The target is the bacterial gliding motility protein GldC.

Target sequence: MSKEAEIKFLIKLDDKGVPGDIYWSASESGMDGYVPCDSLMISVWDRSEKNTMSVDLWTNRMQVGEMNAHFYFSLMKMADTYLRATGNQELSDMIRNFAGEFAKRFEEFASKNG

Starting antibody Fv: VH: QVQLQQSDAELVKPGASVKISCKASGYTFSVDPMHWAKQKPEQGLEWIGYILPVFEITKYNEKFKGKATLTADKSSSTAYMQLNSLTSEDSAVYFCKRDPYDHWGQGTTLTVSS VL: DIQMTQSPASLSVSVGETVTITCRASENINKYLAWYQQKQGKSPQLLVYAANHLADGVPSRFSGSGSGTQYSLKINSLQSEDFGSYYCQHDFNFPWTFGGGTRLEIK

Here is the predicted structure of the unmutated complex.
Amino acid sequence: MSKEAEIKFLIKLDDKGVPGDIYWSASESGMDGYVPCDSLMISVWDRSEKNTMSVDLWTNRMQVGEMNAHFYFSLMKMADTYLRATGNQELSDMIRNFAGEFAKRFEEFASKNG
Amino acid sequence: QVQLQQSDAELVKPGASVKISCKASGYTFSVDPMHWAKQKPEQGLEWIGYILPVFEITKYNEKFKGKATLTADKSSSTAYMQLNSLTSEDSAVYFCKRDPYDHWGQGTTLTVSS
Amino acid sequence: DIQMTQSPASLSVSVGETVTITCRASENINKYLAWYQQKQGKSPQLLVYAANHLADGVPSRFSGSGSGTQYSLKINSLQSEDFGSYYCQHDFNFPWTFGGGTRLEIK
């Protein structure tokens, strides 16, 4: 029979229904139980609608600098995934180059304000 | 043309500290991780850690926590690795490497001898 | 930590022969595997990334394959410039780890 793997998220809501804590686990990751995180961005390709559906959540503990790093790492991972899925180095490098430019612009803003 | 120029070979006594440099040119130093690796002839290659200068993020192999400290000077485009409390087991060639591209420093030989 | 077991430790072969080097990971690394060549006294040079993608400028006689925990580097029609050491490395998670290496010597 086929093997199965699970990815689970536990979102703890406050009394107003707003996410306060996020935990995740993955059965094939080597993780022991749930691990806390402060941001998630999930994108799924819906087979029937031929469209991407997304769930994005983050806690109020995320600082702007952390969100900037989170987006940088996410862009770099998307470039890597694209290369592995398609073999297209040129288009993967376009994404990597954008991630670098994105990060450089934040560095430039910090330099001007410092 | 990308170049990573490492500092010269070092001969040091046990118990001392050493700081190895890796000067980068030909790319935007701050936005790419700089990795460090150790190579002993009988043990092969070991990953030490990386530094990502734009966000001042470091990640270490647990084996090298307390032994190695990674820093970077963005104004001089130079990454540094300090090795503390040197013993003969620290005698090796040390490389810096740009992630994700295949750009390596030439290596710095460290000899720890009494 | 994921352990990489590389074999053989050394090979002595003639120019023109075909060589296969294998690398076994202690856990599934999902094709997050690279192969490096290293000449004596030099830094490593990338041959293959993502298990089966040839790095720029690497001759087509090199190829990588594998999935899960088992991976191979194949060198068809070995040339004299191919002698040296070869290492596999996973980049699935941290720490990155390397195989023990394969010394390829020309008879």

All structures and binding effects described here are computed predictions, not measurements.

Trial 1 makes L:Y32E in CDR-L1 (H: and L: mark the heavy and light chains, target residues have no prefix, and each chain is numbered sequentially). The tyrosine hydrogen-bonds to K77 and lies against R84. The mutation is predicted to weaken binding relative to the starting design, which remains the template. The variant cannot be placed reliably, but the result suggests that a complementary charge does not replace the ring.

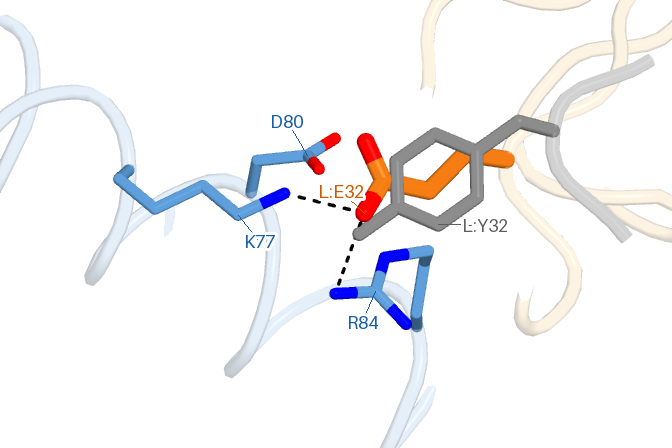
L:Y32E near K77, D80 and R84, with the old side chain gray, the new one orange and target residues blue. The close-ups each come from a single predicted structure, whose polar contacts are dashed; a bond that most other predictions lack is treated as absent in the text.

Trial 2 combines H:V31W, L:Y49L and L:A50E. In CDR-H1, H:V31 contacts G100, A103 and K104, and its backbone hydrogen-bonds to Y72. Framework residue L:Y49 meets L83 and hydrogen-bonds to Q89, while L:A50 rests on R84. The variant comes out far behind in the prediction, with no dependable binding geometry. Tryptophan may be too large to sit against the helix, though no mutation is tested alone.

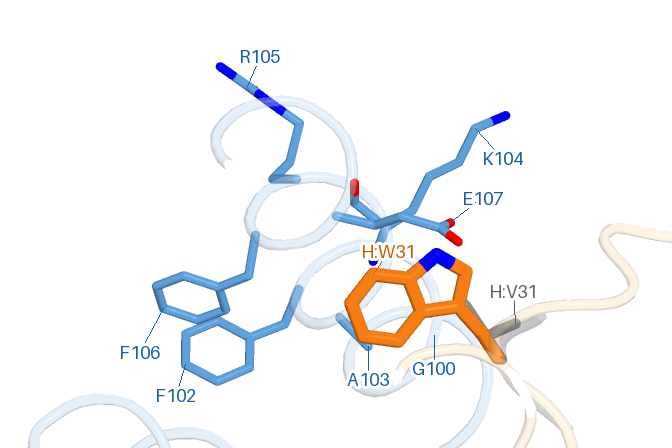
H:V31W overlaid on the template's pose, near G100, A103 and K104.

Trial 3 introduces H:F55R in CDR-H2, where phenylalanine lies against N68, A69, Y72 and A103. The predicted effect is strongly negative. The arginine's contacts are uncertain, but a flexible, charged side chain probably suits this uncharged patch poorly.

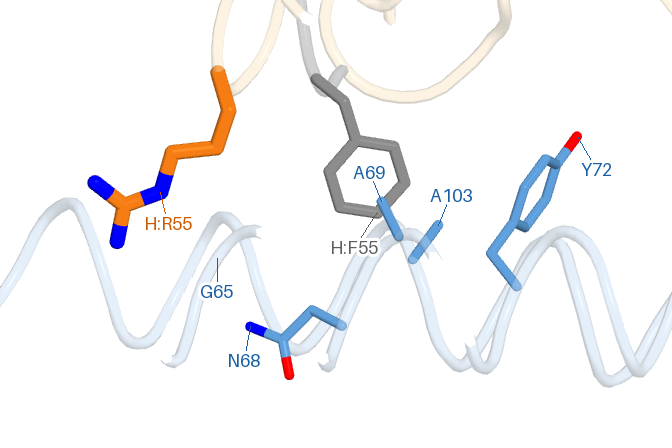
H:F55R beside N68, A69, Y72 and A103.

Trial 4 tests H:T28Y in CDR-H1, where threonine only grazes K104. The mutation is predicted to strengthen binding and enters the template. Tyrosine lies along K104 and hydrogen-bonds to E107, although H:V31 loses contact with G100. The longer side chain appears to reach helix surface that threonine cannot.

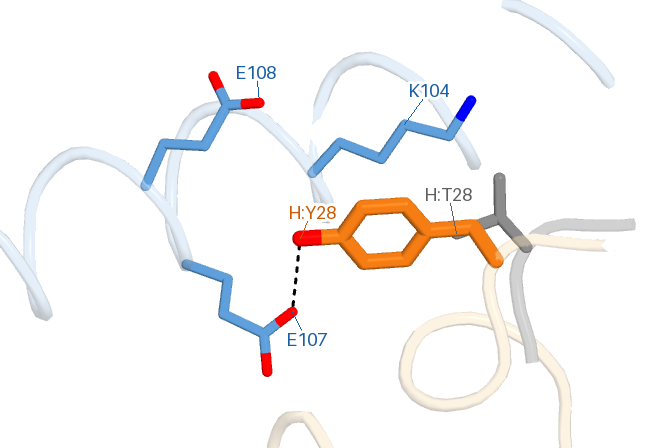
H:T28Y beside K104, E107 and E108.

Trial 5 makes H:V31S, replacing the valine that contacts A103 and K104. The variant falls behind the template in the prediction. Serine keeps the backbone hydrogen bond to Y72 but touches G100 instead of those two residues, and H:F55 loses A103. Reduced nonpolar packing is a likely cause.

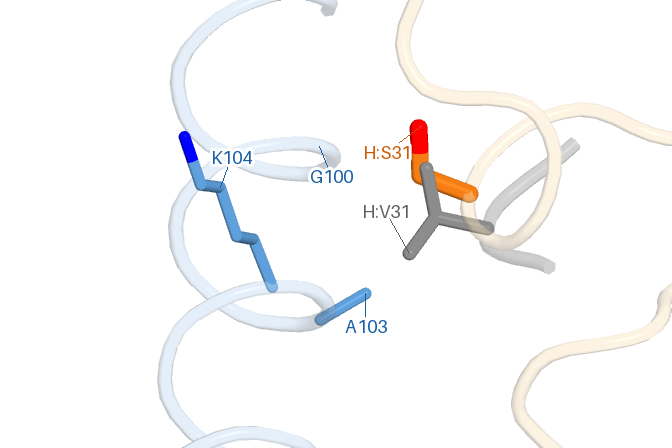
H:V31S beside G100, A103 and K104.

Trial 6 tests H:Y28R, replacing the tyrosine that engages K104 and E107. The predicted effect is negative. Arginine instead forms a salt bridge with E101, hydrogen-bonds to the N97 backbone and touches G100. H:V31 regains G100, while H:P100 loses M76. The new polar contacts apparently do not repay those given up.

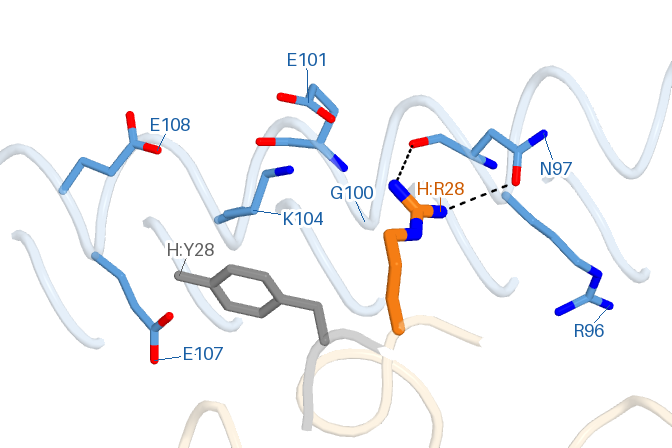
H:Y28R with N97, G100, E101, K104 and E107.

Trial 7 introduces H:I57V in CDR-H2, shortening an isoleucine that rests on F73. This is predicted to weaken binding. Valine scarcely reaches F73, suggesting that the extra carbon is needed for close hydrophobic contact.

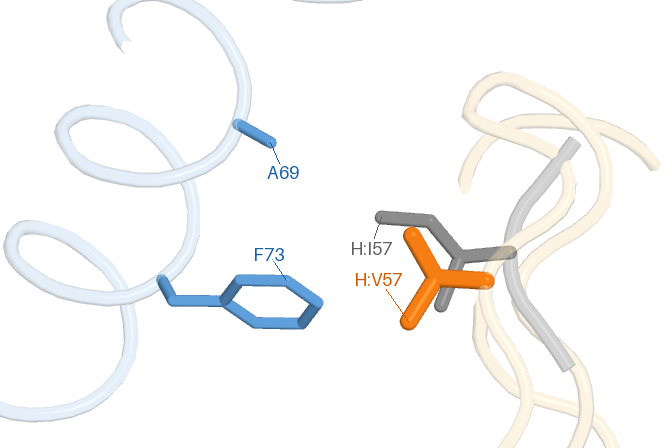
H:I57V beside A69 and F73.

Trial 8 combines H:D32Y in CDR-H1, H:D99F in CDR-H3 and L:H53F in CDR-L2. H:D32 brushes Y72, H:D99 has no persistent target contact, and L:H53 lies on G87. The variant comes out ahead in the prediction, and all three mutations are carried forward. H:Y32 lightly touches Y72, R96, N97 and G100, H:F99 grazes M76, and L:F53 stays on G87. Nearby, H:Y101 gains a hydrogen bond to D93. Removing two carboxylates may make this surface easier to bury, but no single mutation can be credited.

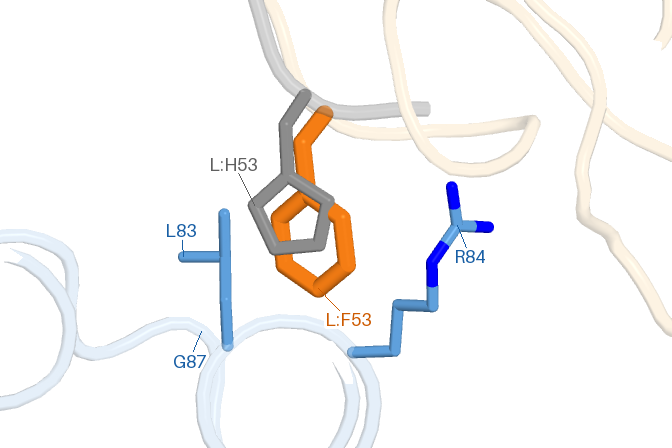
L:H53F beside L83, R84 and G87.

Trial 9 makes L:A55E at a CDR-L2 position with no lasting target contact. Predicted binding is essentially unchanged, and the template keeps alanine. Glutamate finds no partner on the target either, which probably explains the neutral result.

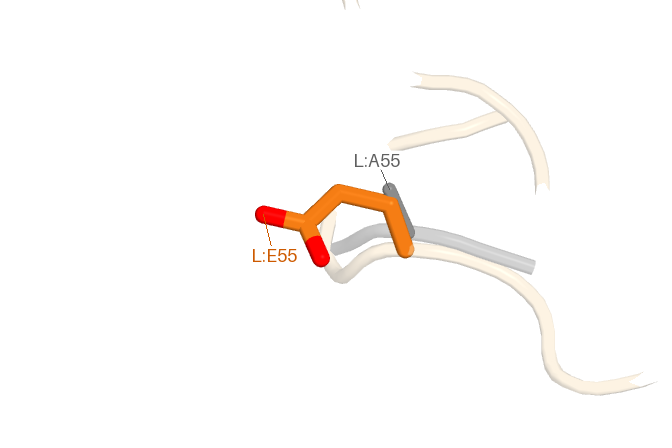
L:A55E, with no target residue close enough to draw.

Trial 10 tests H:Y101W in CDR-H3, where tyrosine hydrogen-bonds to D93 and lies against D93 and R96. The predicted effect is positive, and the variant becomes the template. Tryptophan preserves the hydrogen bond and the R96 contact. H:Y32 now hydrogen-bonds to the R96 backbone and settles on G100, and L:F53 reaches R84, although L:Y49 loses its bond to Q89. The benefit may come from a better fit of these neighbours around the larger ring.

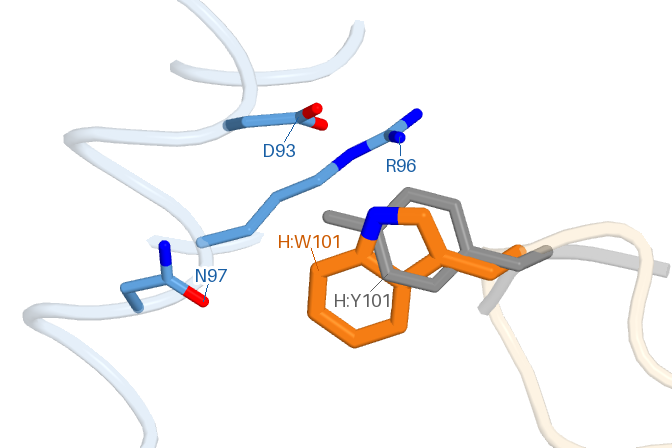
H:Y101W beside D93, R96 and N97.

Trial 11 combines H:V31L, H:I57A and L:Y49W. The valine sits against G100, A103 and K104, the isoleucine against F73, and the tyrosine against L83. Together the mutations are predicted to weaken binding greatly, and no trustworthy pose emerges. Alanine plausibly forfeits the F73 contact, as valine largely does, and the two larger residues may add crowding.

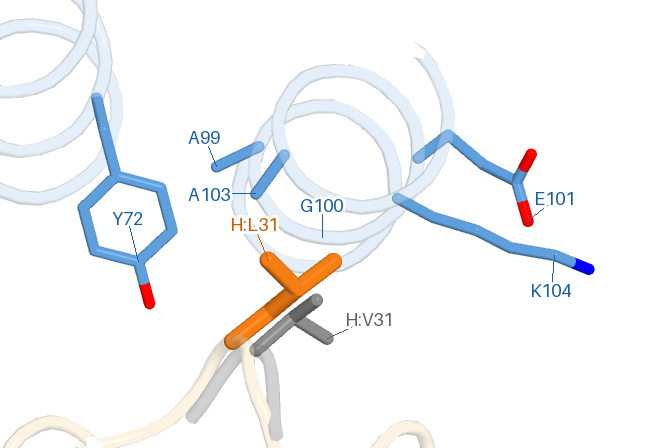
H:V31L overlaid on the template's pose, near Y72, G100, A103 and K104.

Trial 12 makes H:S30I, L:K31V and L:D56Y. H:S30 hydrogen-bonds to E107, the L:K31 backbone hydrogen-bonds to R84, and L:D56 brushes Q89. The variant lands far behind in the prediction. Isoleucine and valine merely rest against E107 and R84, and the tyrosine makes no stable contact. E107 also loses its hydrogen bond from H:Y28 and its salt bridge with framework residue H:K74, while H:Y32 loses its bond to R96. H:W101 gains packing against L83, Q89 and D93, but the loss of polar partners, especially around E107, probably outweighs this.

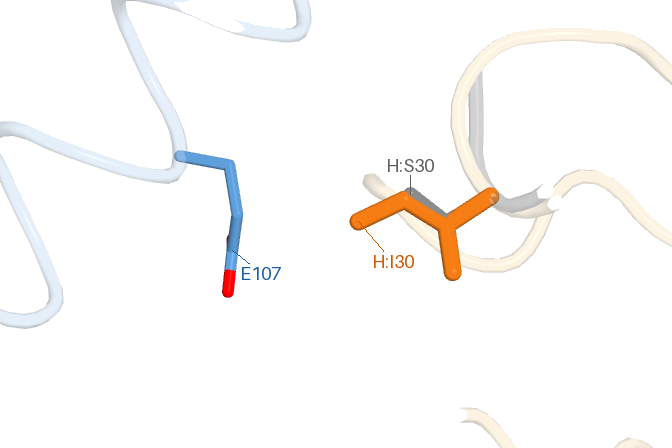
H:S30I beside E107.

Trial 13 combines H:Y28F, H:S30A and L:Y32L. The two heavy-chain residues hydrogen-bond to E107, with H:Y28 also lying on K104, while L:Y32 engages K77 and R84. The predicted effect is strongly negative, and the complex cannot be modelled with confidence. Each mutation removes a hydrogen-bonding hydroxyl, a plausible shared cause, although their separate costs are unknown.

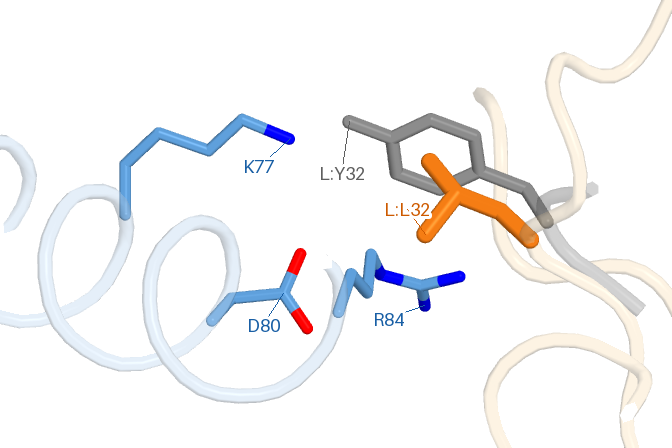
L:Y32L overlaid on the template's pose, near K77, D80 and R84.

Trial 14 introduces H:W101S, L:Y32D and L:D56L. The tryptophan engages D93 and R96, the tyrosine meets K77 and R84, and the aspartate skims Q89. Binding is predicted to weaken sharply. Neither serine nor leucine holds a target contact. L:D32 forms a salt bridge with R84 but sits near the like-charged D80. H:Y32 loses its R96 bond and G100 contact, and H:P100 loses M76, while new hydrogen bonds link L:N30 to R84 and L:Y49 to Q89. Lost aromatic packing and charge repulsion may both contribute.

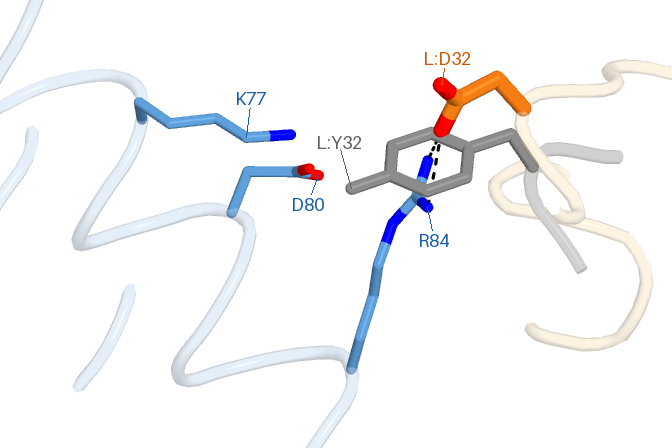
L:Y32D beside K77, D80 and R84.

Trial 15 tests H:F55T, replacing a ring that now contacts N68, A69, Y72 and F106. The variant comes out far behind in the prediction. Threonine retains only F106, and H:Y32 loses its hold on M76, R96 and G100. Taken with the arginine result, this suggests that the site needs a large hydrophobic side chain.

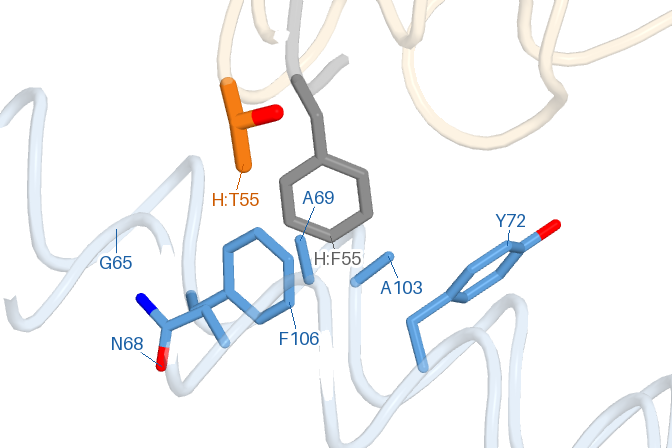
H:F55T beside N68, A69, Y72 and F106.

The best design is the template from trial 10, carrying H:T28Y, H:D32Y, H:D99F, H:Y101W and L:H53F. It comes out far ahead of the starting design in the prediction, and its interface is modelled with confidence.

Final sequence: VH: QVQLQQSDAELVKPGASVKISCKASGYYFSVYPMHWAKQKPEQGLEWIGYILPVFEITKYNEKFKGKATLTADKSSSTAYMQLNSLTSEDSAVYFCKRFPWDHWGQGTTLTVSS VL: DIQMTQSPASLSVSVGETVTITCRASENINKYLAWYQQKQGKSPQLLVYAANFLADGVPSRFSGSGSGTQYSLKINSLQSEDFGSYYCQHDFNFPWTFGGGTRLEIK

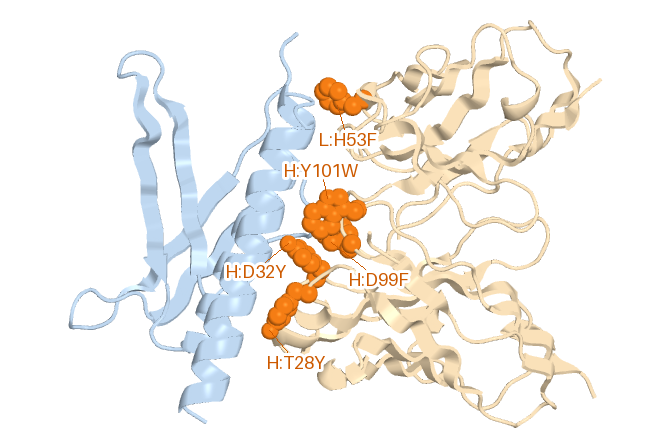
The final complex, with the target pale blue, the binder pale orange and side chains that differ from the start as orange spheres.

Against this largely helical face of GldC, the predictions favor aromatic packing supported by specific polar contacts. In CDR-H2, they prefer phenylalanine at H:55 and isoleucine at H:57, which join H:L52 over the patch around Y72 and F73. In CDR-H1, they favor a compact valine at H:31 and tyrosine at H:28, with H:S30 and H:K74 completing the polar network around E107. Tryptophan at H:101 suits D93 and R96, and tyrosine at L:32 suits K77 and R84, beside the salt bridge from L:D91 to R84. Aromatic residues at H:32, H:99 and L:53 are supported only as a group. The predictions disfavor shrinking the hydrophobic contacts, stripping E107 of its partners and, less certainly, enlarging H:31. They also disfavor exchanging interface rings for charged side chains, even where a new salt bridge forms.